# An antibody against a bacterial carrier domain

The target is a carrier domain-containing protein from Pseudomonadota. Its site combines a loop bearing Tyr15 with helical surfaces presenting hydrophobic Leu37, Val40 and Tyr44 alongside acidic Asp38, Asp41 and Glu45.

Target sequence: MNANQISQIAASVLYLDDVSAIDTGKSLFKEYGMSSLDFVDFTYELKAAANKEFDPDQLWPINTMMNNPSFYAAGAWTDEGRAELVRLFDGHASVPTAPGAEELYALFSVGYVEHRLRAL

Starting antibody Fv: VH: QVQLVESGPGRVKPSQTLSLTCTVSGDSSAKQPGAYNWIRQPAGKELEWIGRIFDSGLTDYNPSLKSRVTISVDRSKNEFSLTLNSVTAADTAVYFCGRRVKNSIVDYWGQGTLVTVSS VL: AIQMTQSPSTLSASVGDRVTITCRASQDVYNILAWYQQKPGKAPKLLIYDASSLASGVPTRFSGSGSGTEFTLTISSLQPDDFASYYCQQLYGSRTFGRGTKVEIK

Numbering runs sequentially along each chain. All structures and binding effects here are computed, not measured. Each variant is compared with the parent sequence, the best design so far.

## Variant 1

Are heavy-chain Val101Glu and Lys102Leu with light-chain Tyr92Asn predicted to strengthen or weaken binding?

Result: Weaken it greatly, leaving no reliable pose. In the parent, heavy-chain Lys102 rests on target Tyr15, which Val101 grazes, and light-chain Tyr92 covers target Val40 and Pro56. Losing that ring and adding negative charge near an acidic site may both hurt.

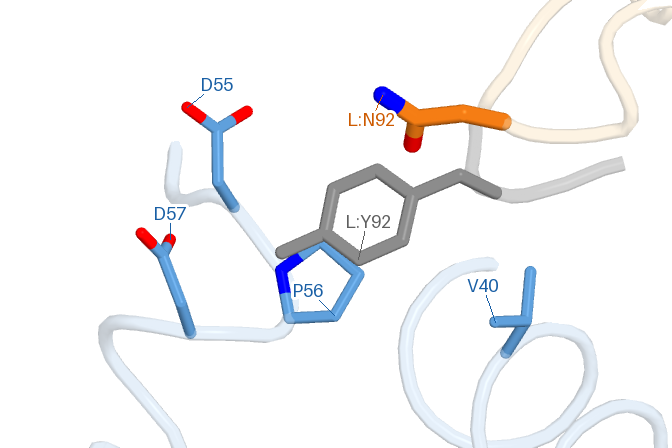
Light-chain Tyr92Asn overlaid on the parent pose near target Val40 and Pro56, with the old side chain gray, the new orange and target residues blue. Each close-up shows one of several predicted models, with close polar atoms joined by dashes; the discussion ignores those that don't recur across predictions.

## Variant 2

Is predicted binding diminished by heavy-chain Gly34Ala with light-chain Gln27Arg and Leu91Phe?

Result: No, it stays about the same, and the parent stands. Light-chain Arg27 gains a salt bridge to target Asp55, while light-chain Ile32 loses target Ser36. The other mutated positions remain marginal contacts.

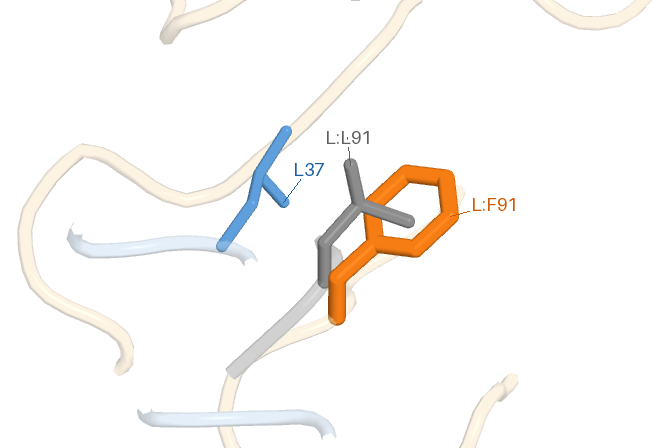
Light-chain Leu91Phe beside target Leu37.

## Variant 3

What do heavy-chain Arg52Gly and light-chain Gln27Lys and Leu91Phe do to predicted affinity?

Result: Lower it sharply, with no dependable pose. Heavy-chain Arg52 pairs with target Asp41 and Glu45, which glycine cannot do. It is the likeliest cause, since variant 2 tolerates similar light-chain mutations.

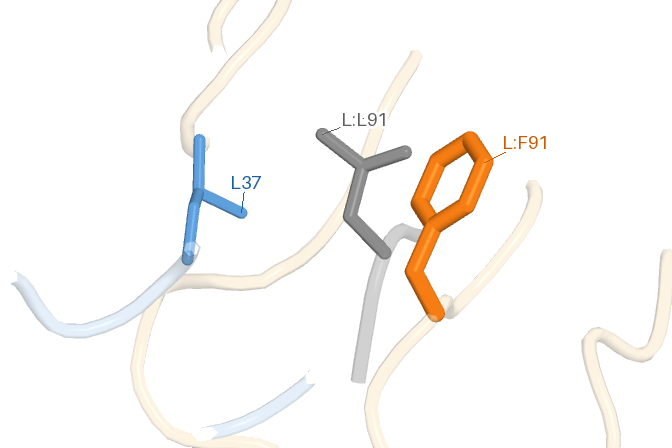
Light-chain Leu91Phe shown with target Leu37.

## Variant 4

With heavy-chain Phe54Tyr, Leu58Ala and Val101Ser, is predicted binding increased, decreased or unchanged?

Result: Greatly decreased, and the pose is uncertain. In the parent, Phe54 lies against target Ser12, Val13 and Tyr15, and Leu58 against target Ser12 and Glu45. Making this patch more polar and less filled may spoil its fit.

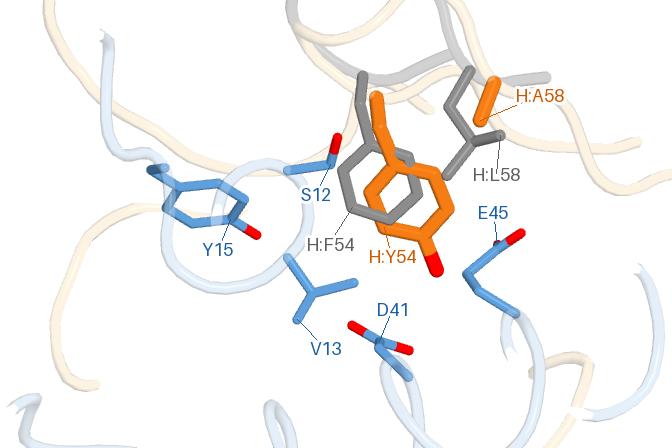
Heavy-chain Phe54Tyr and Leu58Ala overlaid on the parent pose near target Ser12, Val13, Tyr15 and Glu45.

## Variant 5

Is heavy-chain Arg52Asn predicted to strengthen or weaken binding?

Result: Weaken it greatly; this mutation alone leaves no credible pose. Short, neutral asparagine cannot form salt bridges with target Asp41 and Glu45, suggesting that this position needs both reach and positive charge.

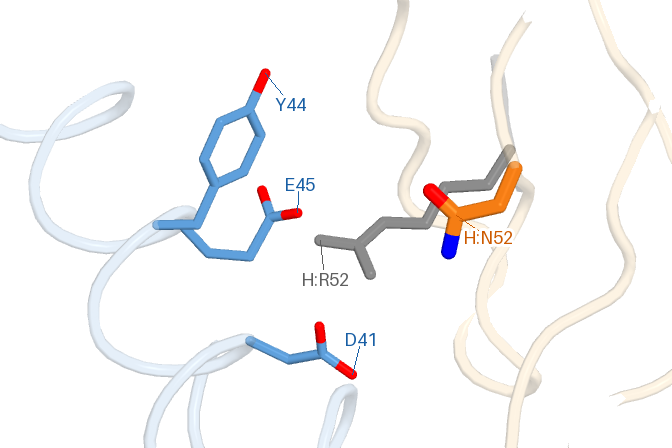
Heavy-chain Arg52Asn overlaid on the parent pose near target Asp41, Tyr44 and Glu45.

## Variant 6

Is predicted binding diminished by heavy-chain Arg52Lys and Arg100Met with light-chain Ile32Asn?

Result: Yes, diminished. Heavy-chain Lys52 keeps the bridge to target Asp41 but loses Glu45, and heavy-chain Met100 loses a faint contact with target Leu37. Light-chain Asn32 only brushes target Ser36 and Val40, where isoleucine sits snugly. Any of these could contribute.

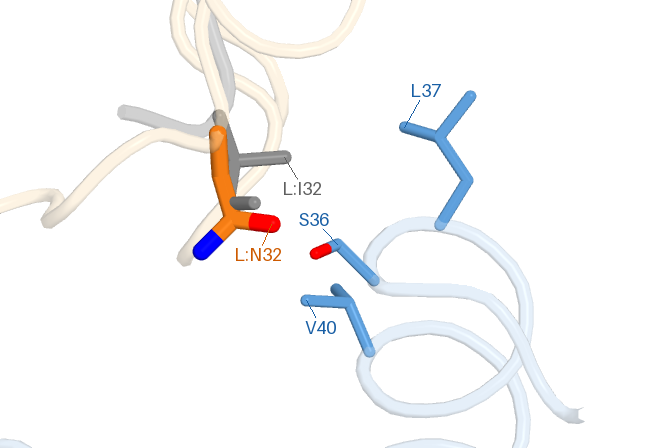
Light-chain Ile32Asn beside target Ser36, Leu37 and Val40.

## Variant 7

What do heavy-chain Arg100Tyr and light-chain Ile32Gln and Gly93Trp do to predicted affinity?

Result: Lower it steeply, and no pose is trustworthy. Heavy-chain position 100 loses its charge, light-chain position 32 turns polar beside target Val40, and tryptophan may crowd target Tyr44, which glycine only skims.

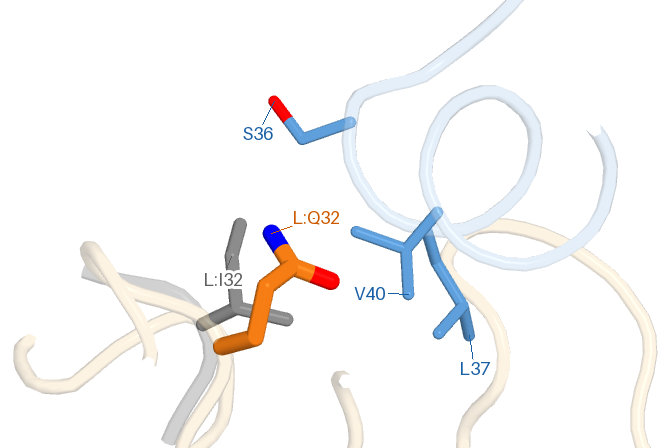
Light-chain Ile32Gln overlaid on the parent pose near target Ser36, Leu37 and Val40.

## Variant 8

With heavy-chain Asp60Arg and light-chain Leu91His and Tyr92Met, is predicted binding increased, decreased or unchanged?

Result: Increased, and this becomes the parent. Heavy-chain Asp60 sits near target Glu45, a like charge; arginine instead forms a salt bridge there and hydrogen-bonds to the backbone of target Tyr44. Light-chain His91 settles against target Leu37, and Met92 adds target Tyr44 to its contacts. Relieving repulsion plausibly helps, though no mutation is isolated.

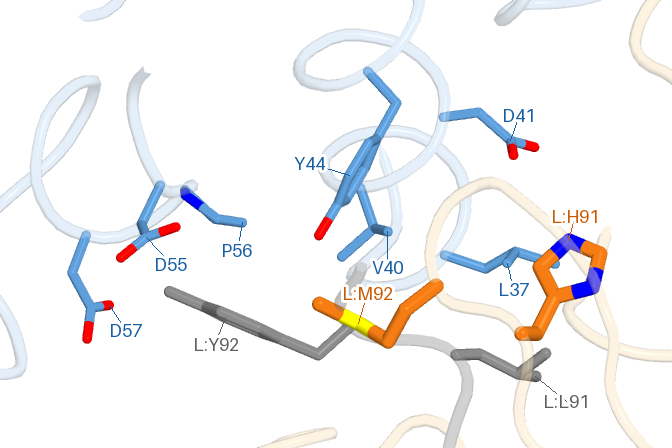
Light-chain Tyr92Met and Leu91His among target Leu37, Val40, Tyr44 and Pro56.

## Variant 9

Are heavy-chain Arg100Trp and Ile105Phe with light-chain Ile32Leu predicted to strengthen or weaken binding?

Result: Weaken it greatly, leaving the pose unresolved. In the current parent, heavy-chain Arg100 hydrogen-bonds to target Tyr15, lies against Leu37 and pairs with Asp41. Tryptophan cannot supply that charge, though the other mutations may share responsibility.

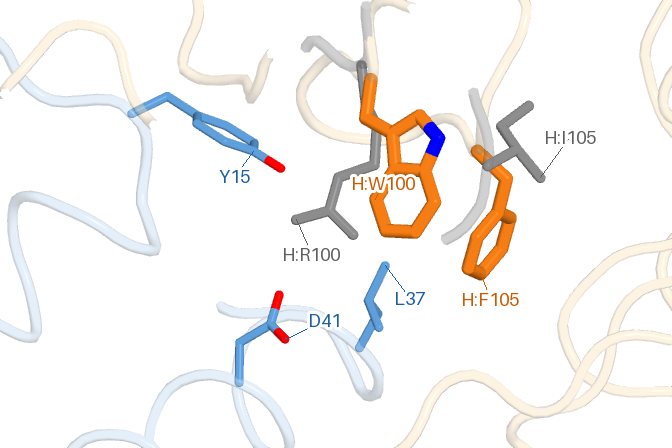
Heavy-chain Arg100Trp and Ile105Phe overlaid on the parent pose near target Tyr15, Leu37 and Asp41.

## Variant 10

Is predicted binding diminished by heavy-chain Ile105Ala with light-chain His91Leu and Arg95Tyr?

Result: No, it is enhanced, and all three carry forward. Light-chain Tyr95 gives up a salt bridge to target Asp41, light-chain Leu91 only grazes target Leu37 and Val40, and heavy-chain position 105 still makes no steady contact. Heavy-chain Asn103 gains a hydrogen bond to target Ser35, but the contacts do not clearly explain the improvement.

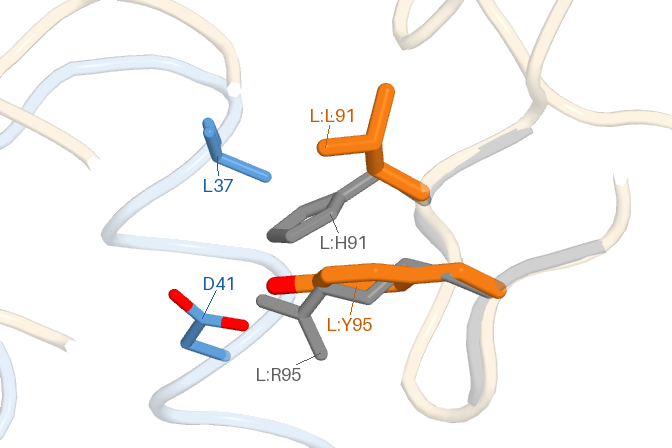
Light-chain His91Leu and Arg95Tyr beside target Leu37 and Asp41.

## Variant 11

What does light-chain Met92Tyr do to predicted affinity?

Result: Raises it, giving a new parent. Methionine touches target Val40 and Tyr44; the restored tyrosine spans Val40 and Pro56, where a flat ring probably fits better. Target Asp41 gains a salt bridge from heavy-chain Arg52 and a hydrogen bond from light-chain Tyr95, although heavy-chain Arg60 loses its polar contacts.

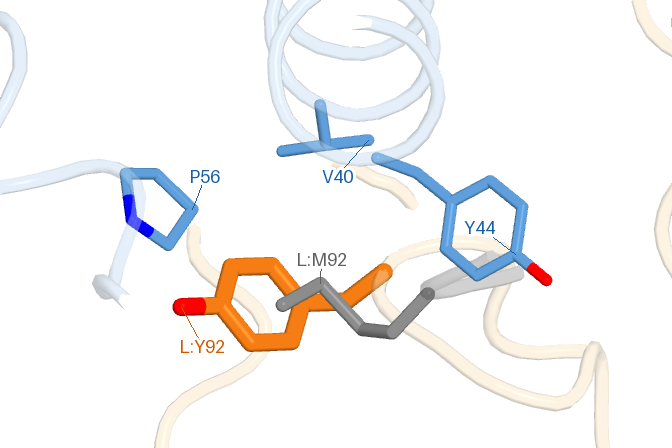
Light-chain Met92Tyr beside target Val40, Tyr44 and Pro56.

## Variant 12

With heavy-chain Arg60Ser and light-chain Asn31Asp and Tyr95Trp, is predicted binding increased, decreased or unchanged?

Result: Decreased. Heavy-chain Ser60 keeps contact with target Tyr44 and hydrogen-bonds to Glu45. However, light-chain positions 31 and 95 lose their hydrogen bonds to target Ser36 and Asp41, respectively, which may outweigh that gain.

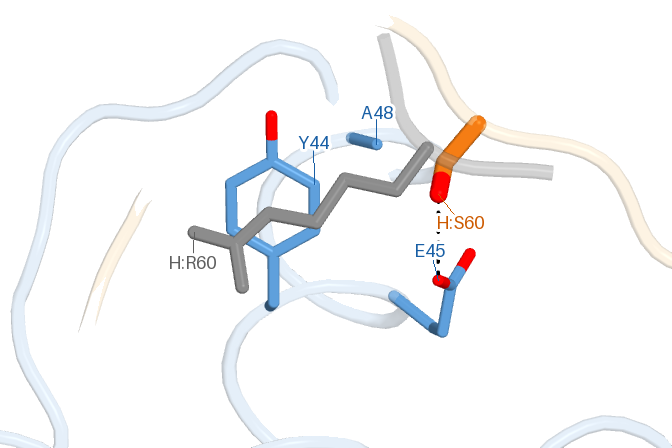
Heavy-chain Arg60Ser near target Tyr44, Glu45 and Ala48, with the parent overlaid on the new pose.

## Variant 13

Are heavy-chain Pro33Val and Ser56Gly with light-chain Asn31Asp predicted to strengthen or weaken binding?

Result: Weaken it. Heavy-chain Val33 keeps target Tyr15 but loses Asp17, and heavy-chain Gly56 lacks the hydroxyl to bond with target Ser12. Light-chain Asp31 again fails to hydrogen-bond to target Ser36. These small losses probably add up.

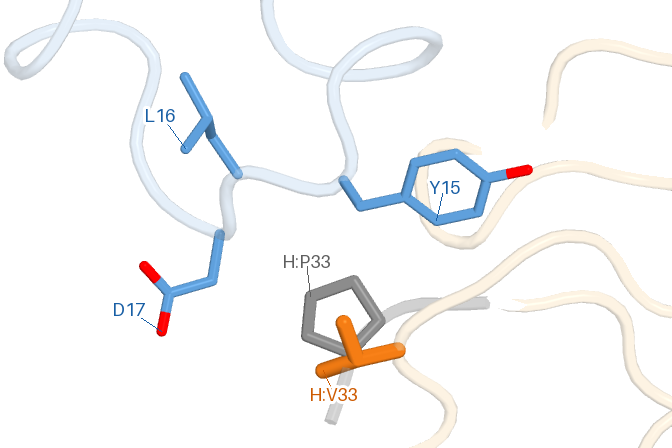
Heavy-chain Pro33Val beside target Tyr15, Leu16 and Asp17.

## Variant 14

Is predicted binding diminished by heavy-chain Gly34Trp and Leu58Tyr with light-chain Tyr92Ile?

Result: Yes, greatly, and the pose shifts. Heavy-chain Tyr58 reaches target Gln8, Ile9 and Ser12 and hydrogen-bonds to Glu45. Yet light-chain Ile92 trades target Val40 and Pro56 for Tyr44, and heavy-chain Arg52 loses target Asp41. The new contacts apparently cannot replace those anchors.

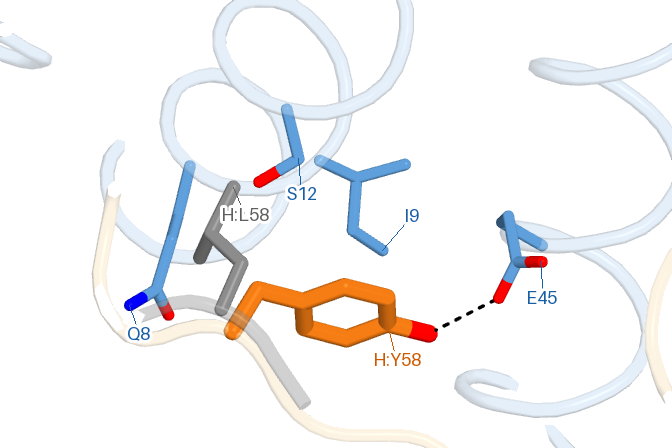
Heavy-chain Leu58Tyr near target Gln8, Ile9, Ser12 and Glu45, with the parent overlaid on the new pose.

## What the target wants

Variant 11 is the best overall, with a confidently modelled interface and far better predicted binding than the start. It retains heavy-chain Asp60Arg and Ile105Ala and light-chain Arg95Tyr.

Final sequence: VH: QVQLVESGPGRVKPSQTLSLTCTVSGDSSAKQPGAYNWIRQPAGKELEWIGRIFDSGLTRYNPSLKSRVTISVDRSKNEFSLTLNSVTAADTAVYFCGRRVKNSAVDYWGQGTLVTVSS VL: AIQMTQSPSTLSASVGDRVTITCRASQDVYNILAWYQQKPGKAPKLLIYDASSLASGVPTRFSGSGSGTEFTLTISSLQPDDFASYYCQQLYGSYTFGRGTKVEIK

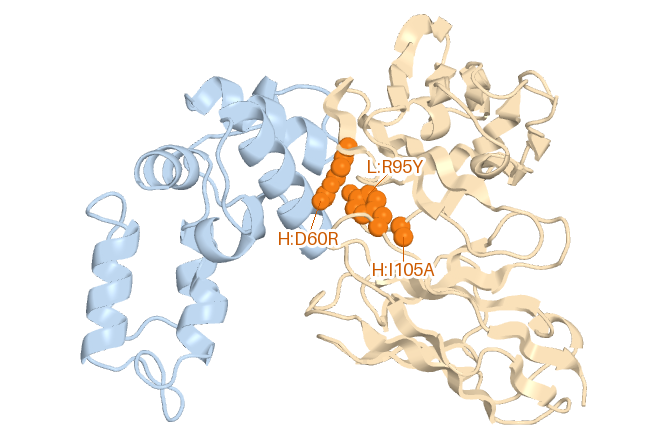
The final complex, with the target pale blue, the binder pale orange and side chains differing from the start as orange spheres.

The predictions favor heavy-chain Arg52 facing target Asp41 and Glu45, and light-chain Tyr92 across target Val40 and Pro56. Single mutations support both choices.

With less direct evidence, they favor long, positive heavy-chain residues at 100 and 102, which meet target Tyr15 and pair with Asp41 and Asp38, respectively. Nonpolar side chains suit heavy-chain Phe54, against target Val13 and Tyr15, and light-chain Ile32, against target Leu37 and Val40. Neutral hydrogen-bonding groups suit heavy-chain Ser56 and light-chain Asn31 and Tyr95.

The predictions argue against placing acidic residues near the target's own, shortening or neutralizing heavy-chain Arg52, and adding bulk at the expense of established contacts.